User: A tyrosine sits on a loop of this target, an SsgA family sporulation and cell division regulator from Kitasatospora, between a patch of strands and a leucine-rich helical stretch. How does a 64-residue minibinder meet that surface?

Target: MEASKTTLKCLAVRVLSSPYPELVLAGRLAYDSALPYAVYLGVAEVYPFAGGEPPVCWTFGRDLLDRGRRAPAGAGDVRVAPGADGLVLIELRGSAGSAVLGVPGTQVGAFLDEAFALVPAGTETDHLDLDGCLAQLLV

Starting binder: NPSETRRIRLYLRTSTGKLIPYEFEVLPNGEATNVSFFDERQNKWVEVEGPDIQKKLSERLKSQ

Computed backbone of the complex, before any changes:
């Protein structure tokens, strides 16, 4: 058993859909080679009673983030598109409503460069035991 | 029946040894599509948007 490889980047996040769109929050993007198709987004709350760590992580596709920072992508609960002023827009749709985040594209790009250095595109399945599981189904 | 789309769940072992649920569909032509994995942190299925896993699943299913 081998430890997974990870990267994490701090982000400057604006909640563009909020009453305070100019307010910058601390956010984080994380990647873990054990779940090679996913990225994790967390944002600290700024209002009274906010906890010390992000209480909710949004999980979505690494390829979705990479495509979305260049052209609008996604049709589900996470949608990503380029925005004005060098921002990447991330729309999160949940049961309680939706939010649109703005994140500097340079920070998203730096994060993805590191994530793709850990697990290059097209090599994700090297981190999963497909053959062992498939043999059980095909016997 | 081979003329219908089938839904399959597998538990795939990661490089760290953890078992993660994956689900996918097998089309009537034998191709795997619509792959998702279960994310415990959000308690939800996350779509996989990489063609490599679809291709490898399809190839493996056909090699039998």
């Amino acid at each position: 058993m081998e430890a997974s490889k990870t990267t994490l980047k701090c982000l400057a996040v604006r909640v563009l859909s909020s009453p305070y769109p100019e307010l910058v929050l601390a956010g984080r993007l994380a990647y873990d080679s054990a779940l090679p198709y996913a990225v994790y987004l967390g944002v600290a709350e700024v209002y009274p009673f906010a906890g010390g760590e992000p209480p909710v992580c949004w999980t979505f596709g690494r390829d979705l983030l990479d495509r979305g920072r260049r052209a609008p992508a996604g049709a589900g609960d996470v949608r990503v598109a380029p925005g004005a002023d060098g921002l990447v827009l991330i729309e999160l749709r949940g049961s309680a409503g939706s939010a649109v985040l703005g994140v500097p594209g340079t920070q998203v790009g730096a994060f993805l460069d590191e994530a793709f250095a850990l697990v290059p595109a097209g090599t994700e399945t090297d981190h999963l035991d497909l053959d062992g599981c498939l043999a059980q189904l095909l016997v | 029946n081979p003329s219908e789309t089938r839904r399959i769940r597998l538990y795939l072992r990661t490089s760290t040894g953890k078992l993660i649920p994956y689900e996918f569909e097998v089309l009537p032509n034998g191709e795997a599509t619509n792959v998702s994995f279960f994310d415990e942190r959000q308690n939800k299925w996350v779509e996989v948007e990489g063609p490599d896993i679809q291709k490898k699943l399809s190839e493996r299913l056909k090699s039998q």

Model: The binder's Asp52 hydrogen-bonds to that tyrosine, Tyr37. Its first strand and helix cover the target's Leu128, Leu130, Cys133 and Leu134, while its third and fourth strands meet the target's Thr59. Every structure and binding effect here is computed, not measured in a laboratory. The starting binder is the reference until a candidate improves on it.

User: What do L12F and V46M do?

Model: They give a predicted loss. Phe12 keeps the target's Leu128 and Cys133 but trades Leu130 for Asp129, while Met46 covers the same target residues as valine. The binder's Arg13 and Ser15 lose backbone hydrogen bonds to the target's Asp129 and Glu2, which may explain the cost.

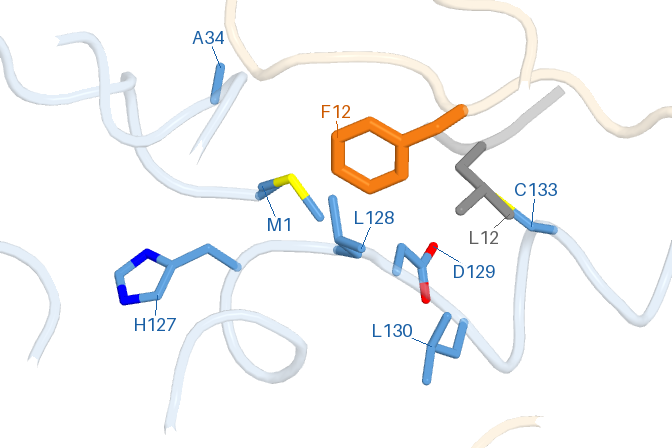
L12F near the target's Leu128, Leu130 and Cys133, with the old side chain gray, the new one orange and target residues blue. Only one of the repeated predictions is pictured each time, with dashes for its possible hydrogen bonds; some don't hold up in repeat predictions, and the text doesn't count them.

User: And Q42F with I53V?

Model: The predicted loss is large, and no reliable pose emerges. Gln42 hydrogen-bonds to the target backbone at Cys57 and Thr59, which a phenylalanine side chain cannot do. Valine also shortens Ile53, which rests on the target's Tyr37 and Thr125. Either could be responsible.

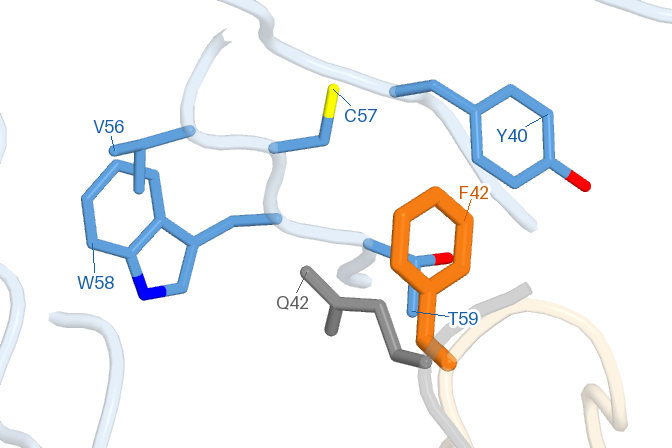
Q42F beside the target's Cys57, Trp58 and Thr59.

User: How about L12F, Q42E and V48I?

Model: This candidate is expected to be a stronger binder and becomes the reference. Phe12 keeps leucine's target partners, Glu42 retains a hydrogen bond to the target's Thr59 backbone, and Ile48 stays on the target's Tyr37. The binder's Leu10 and Tyr11 also reach the target's Gln136, but they do so in the first candidate too, so the source of the gain is unclear.

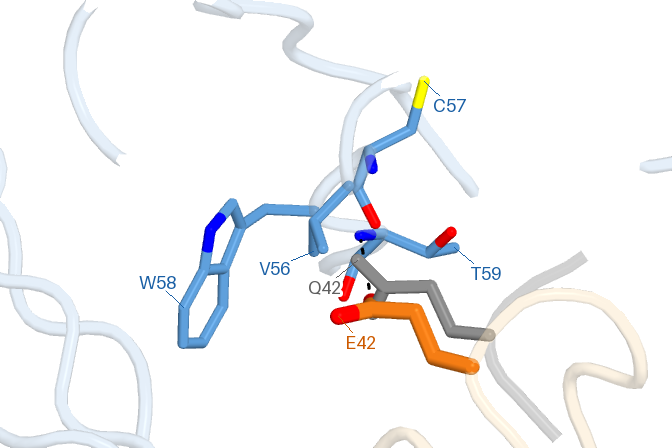
Q42E with the target's Cys57, Trp58 and Thr59.

User: From there, what about Y22L and I48M?

Model: The pair is expected to reduce affinity. Met48 still meets the target's Tyr37, but Leu22 gives up the tyrosine's contacts with the target's Tyr37 and Leu128 and only grazes Cys133. Leucine may be too short to span that surface.

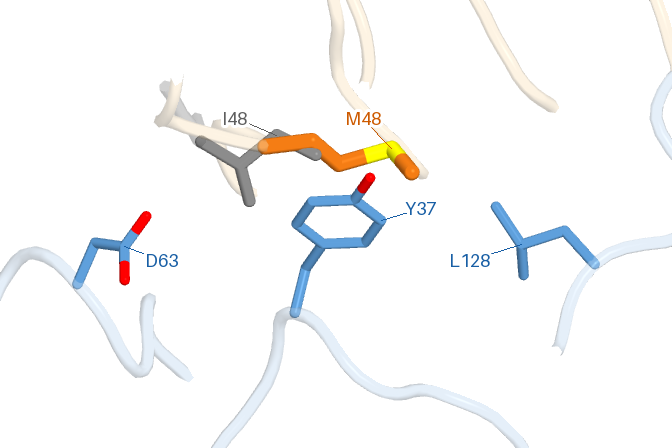
I48M near the target's Tyr37, Asp63 and Leu128.

User: What follows from S15Q and E49Q?

Model: The candidate is less likely to bind, by the model. Gln15 swaps a hydrogen bond with the target's Glu2 for one with His127. Neutral Gln49 escapes repulsion from the target's Asp63 but forfeits the salt bridge to Arg67, plausibly a poor trade. The binder's Asp52 also loses its bonds to the target's Tyr37 and Thr125.

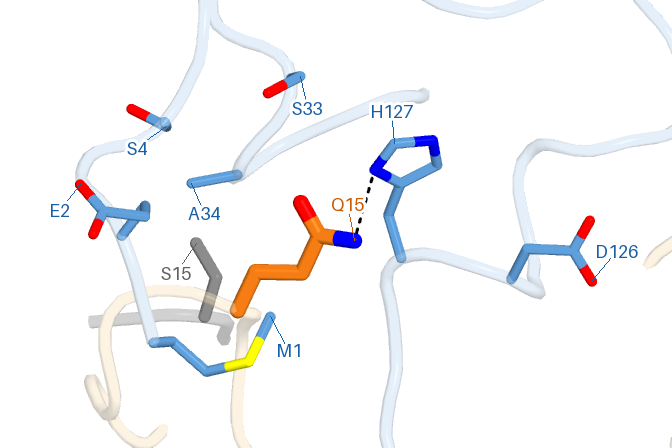
S15Q with the target's Glu2 and His127.

User: And R13K, S15K and I48V together?

Model: They bring a predicted loss. Lys15 bonds to the target's Glu2 through its backbone, and Val48 stays on the target's Tyr37. However, Lys13 lacks the backbone pairing with the target's Asp129, and the binder's Asp52 lets go of the target's Tyr37. Lysine has the same backbone as arginine, so a subtle change in positioning may be involved.

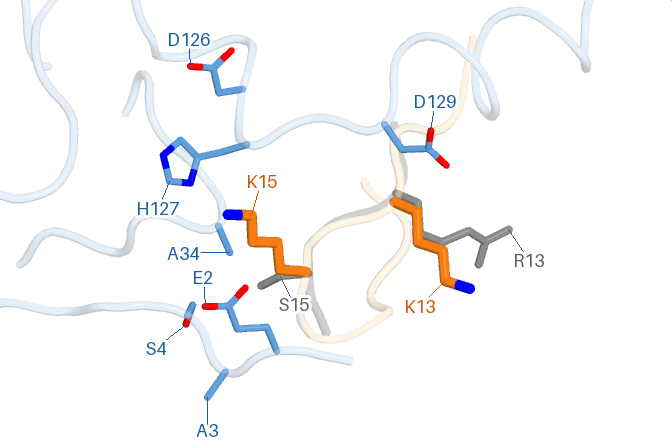
S15K and R13K near the target's Glu2 and Asp129.

User: What about R13L with Q64R?

Model: A far weaker binder is expected, with no dependable pose. Leucine removes a positive charge near the target's Asp129, while arginine adds one where Gln64 lies against the target's nonpolar Leu138. Both are plausible costs, and they cannot be separated.

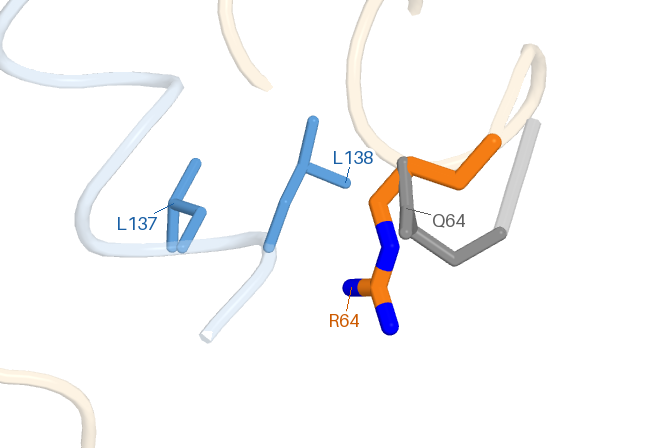
Q64R near the target's Leu137 and Leu138.

User: How do F37Y and D39T fare?

Model: They are expected to reduce affinity. The binder's new Tyr37 extends from the target's Ala38 to Leu35 and Thr59, but Thr39 lacks aspartate's hydrogen bond to Thr59. The binder's Ile20 and Val46 also lose contacts, so the ring's wider reach may not cover the costs.

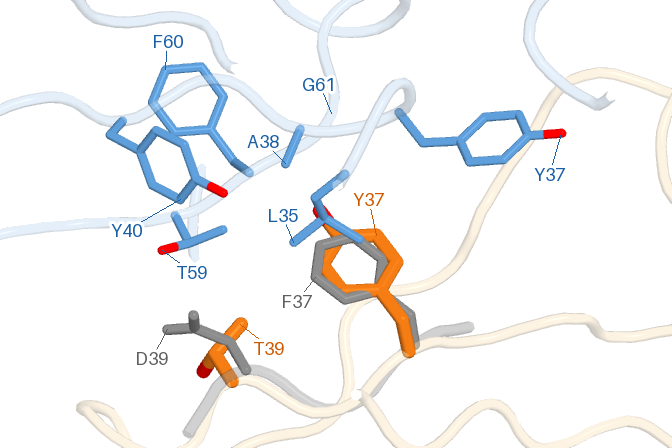
F37Y and D39T with the target's Leu35, Ala38 and Thr59.

User: Suppose R13K and S15K come with T16A?

Model: Predicted binding is essentially unchanged, so the reference stays. Lys13 only brushes the target's Asp129, Lys15 rests against the target's Glu2 without a hydrogen bond, and Ala16 replaces a threonine with no steady contact. Evidently these hydrogen bonds can lapse without a predicted penalty.

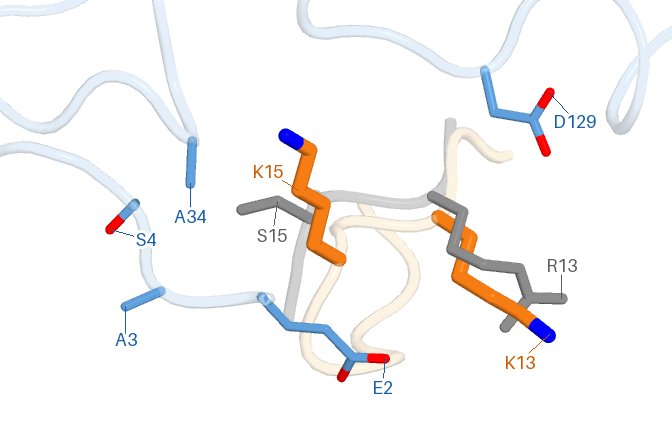
S15K and R13K with the target's Glu2, Ala3 and Asp129.

User: What about Y11F and Q64M?

Model: By the model, this candidate is less likely to bind. Phe11 keeps the backbone bond to the target's Gln136, and Met64 spreads from the target's Leu138 onto Leu134 and Leu137. That nonpolar match looks suitable, but the binder's Asp52 loses its bond to the target's Tyr37, which may outweigh it.

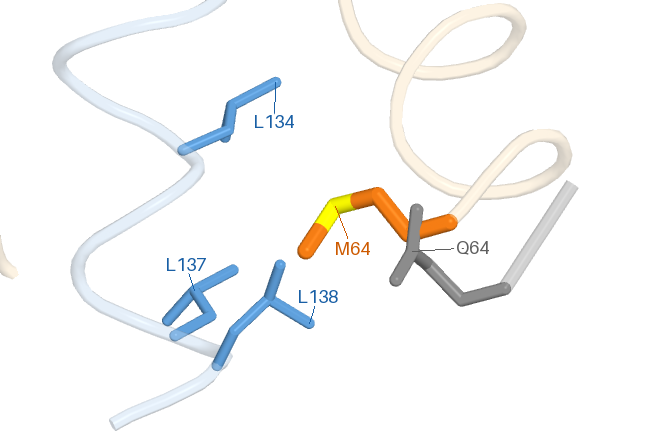
Q64M with the target's Leu134, Leu137 and Leu138, the old binder overlaid on the new pose.

User: And R13K with N34L?

Model: They yield a predicted gain and enter the reference. Lys13 keeps both the positive charge and the backbone pairing with the target's Asp129. Position 34 has no steady target contact before or after, so the contacts do not explain the improvement. Leucine might suit the binder's strand better than asparagine.

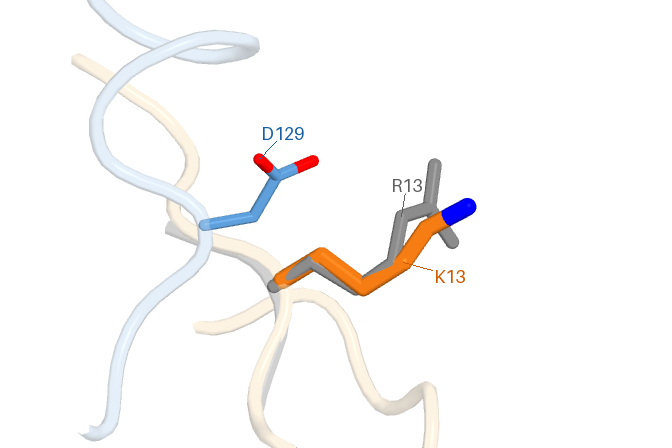
R13K beside the target's Asp129.

User: What happens with I20Q and K56E?

Model: Affinity is expected to fall sharply, and no trustworthy pose forms. Glutamine puts a polar group where Ile20 meets the target's Leu35. Lys56 bonds to the target's Thr125 and lies on Leu130, and reversing its charge could bring repulsion from that acidic stretch.

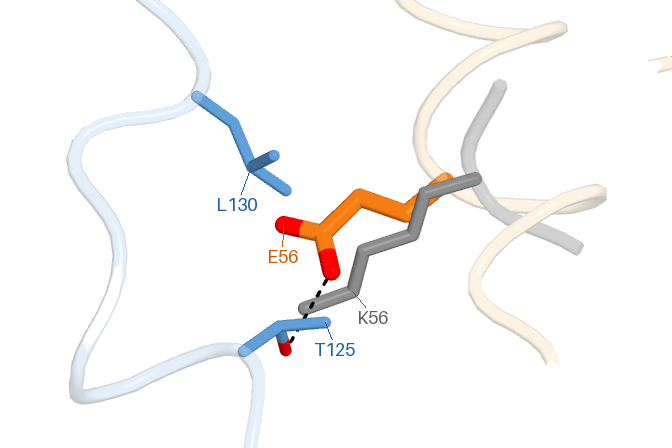
K56E near the target's Thr125 and Leu130.

User: How about E4R and E49L?

Model: The result is a large predicted loss, without a credible pose. Glu4 has no steady target contact, whereas Glu49 forms the salt bridge to the target's Arg67. Both candidates that remove this acid fare worse, suggesting it matters, although each carries another replacement.

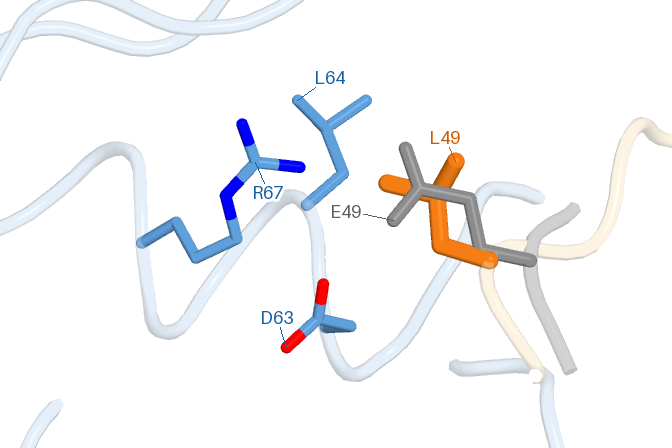
E49L near the target's Asp63 and Arg67.

User: And D39N with D52V?

Model: This candidate is much less likely to bind, by the model. Asn39 preserves the hydrogen bond to the target's Thr59. Val52 cannot reproduce aspartate's bonds to the target's Tyr37 and the backbone of Glu124 and Thr125, and meets Ala121 instead. The pose shifts and the binder's Lys13, Thr14 and Ile20 lose contacts, suggesting that Asp52 is an anchor.

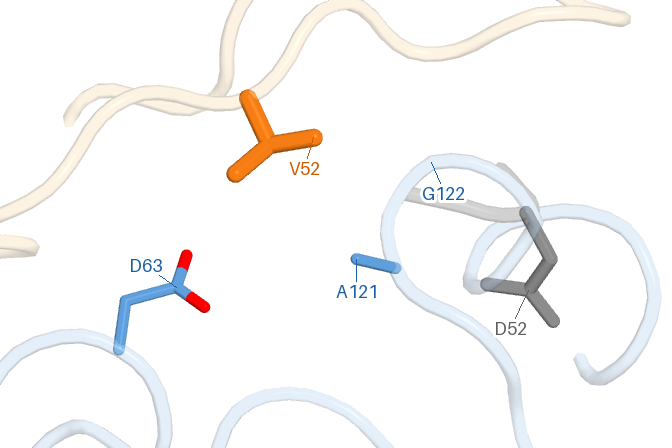
D52V with the target's Ala121 and Gly122, the old binder overlaid on the new pose.

User: What do E42N and I48V do?

Model: They are expected to enhance affinity, and both are carried forward. Asn42 bonds to the target's Cys57 backbone and to Thr59, so a short neutral amide may suit this strand edge. Val48 keeps its place on the target's Tyr37, and the binder's Ser15 pairs backbone to backbone with the target's Glu2.

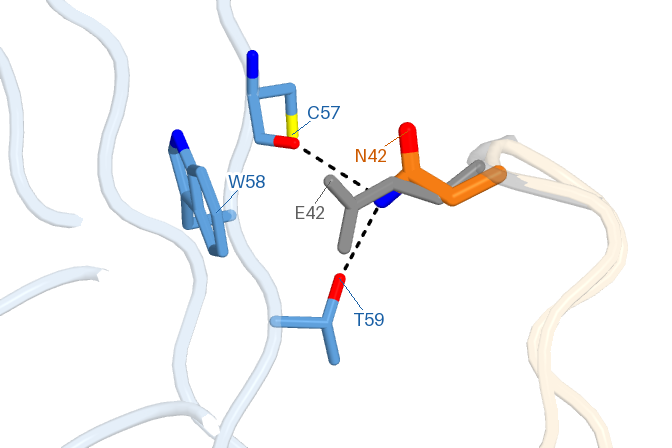
E42N with the target's Cys57, Trp58 and Thr59.

User: What about Y22W and Q64I?

Model: A much weaker binder is expected. Trp22 still touches the target's Tyr37, and Ile64 settles against the target's Leu137, while the backbone pairing with the target's Glu2 disappears. These modest changes do not account for so large a drop.

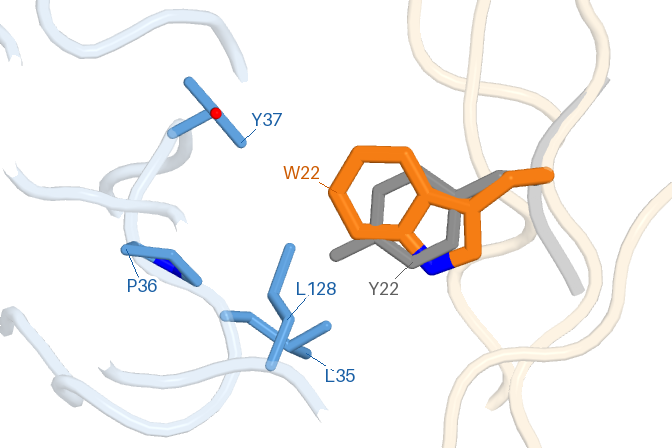
Y22W near the target's Leu35, Tyr37 and Leu128.

User: And Y11E with F12L?

Model: This is a predicted gain, making a new reference. Glu11 drops the backbone bond to the target's Gln136, while Leu12 covers the target's Leu128, Leu130 and Cys133 as phenylalanine does. The binder's Tyr22 now reaches the target's Leu128, and its Leu34 meets the target's Tyr37, perhaps because the smaller leucine allows a closer fit.

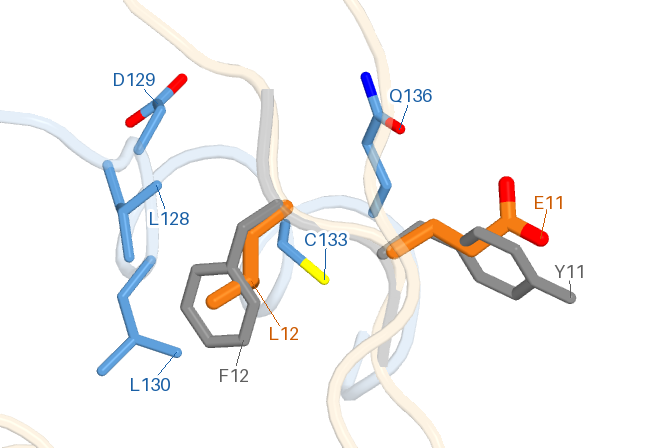
F12L and Y11E near the target's Leu128, Leu130, Cys133 and Gln136.

User: Which design comes out best overall?

Model: That last candidate, with a confidently modelled interface and a large predicted gain over the start. It carries Y11E, R13K, N34L and Q42N, with positions 12 and 48 back at their original residues.

Final binder: NPSETRRIRLELKTSTGKLIPYEFEVLPNGEATLVSFFDERNNKWVEVEGPDIQKKLSERLKSQ

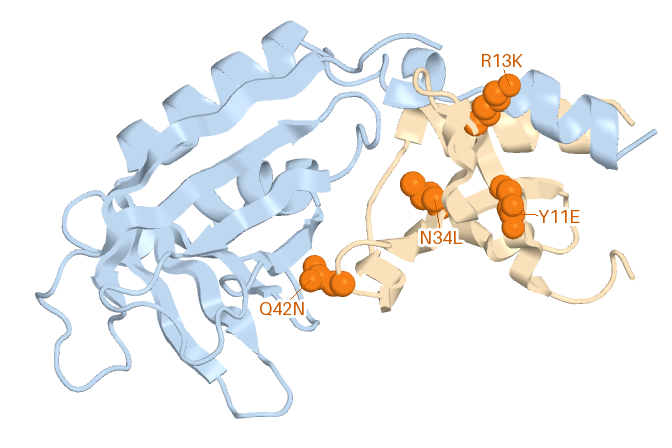
The final complex, with the target pale blue, the binder pale orange and side chains that differ from the start as orange spheres.

User: So what does this target want from a binder?

Model: The predictions favor nonpolar coverage held in place by polar anchors. The binder's Leu10, Leu12 and Leu57 cover the target's patch of Leu128, Leu130, Cys133 and Leu134, while Ile20 and Phe37 cover the target's Leu35. The target's Tyr37 is ringed by the binder's Tyr22, Leu34, Val48 and Ile53, with a hydrogen bond from Asp52.

At the target's Cys57 and Thr59, the predictions favor short hydrogen-bonding side chains, the binder's Asp39 and Asn42. The binder's Glu49 complements the target's Arg67, its Lys44 faces Asp77, and its Lys56 and Arg60 face Asp131, while Lys13 pairs with the Asp129 backbone.

They disfavor candidates with nonpolar replacements at binder positions 13, 42, 49 or 52, an acid at 56, or changes to Tyr22 or Gln64. Because replacements come in groups, each position's role remains an inference.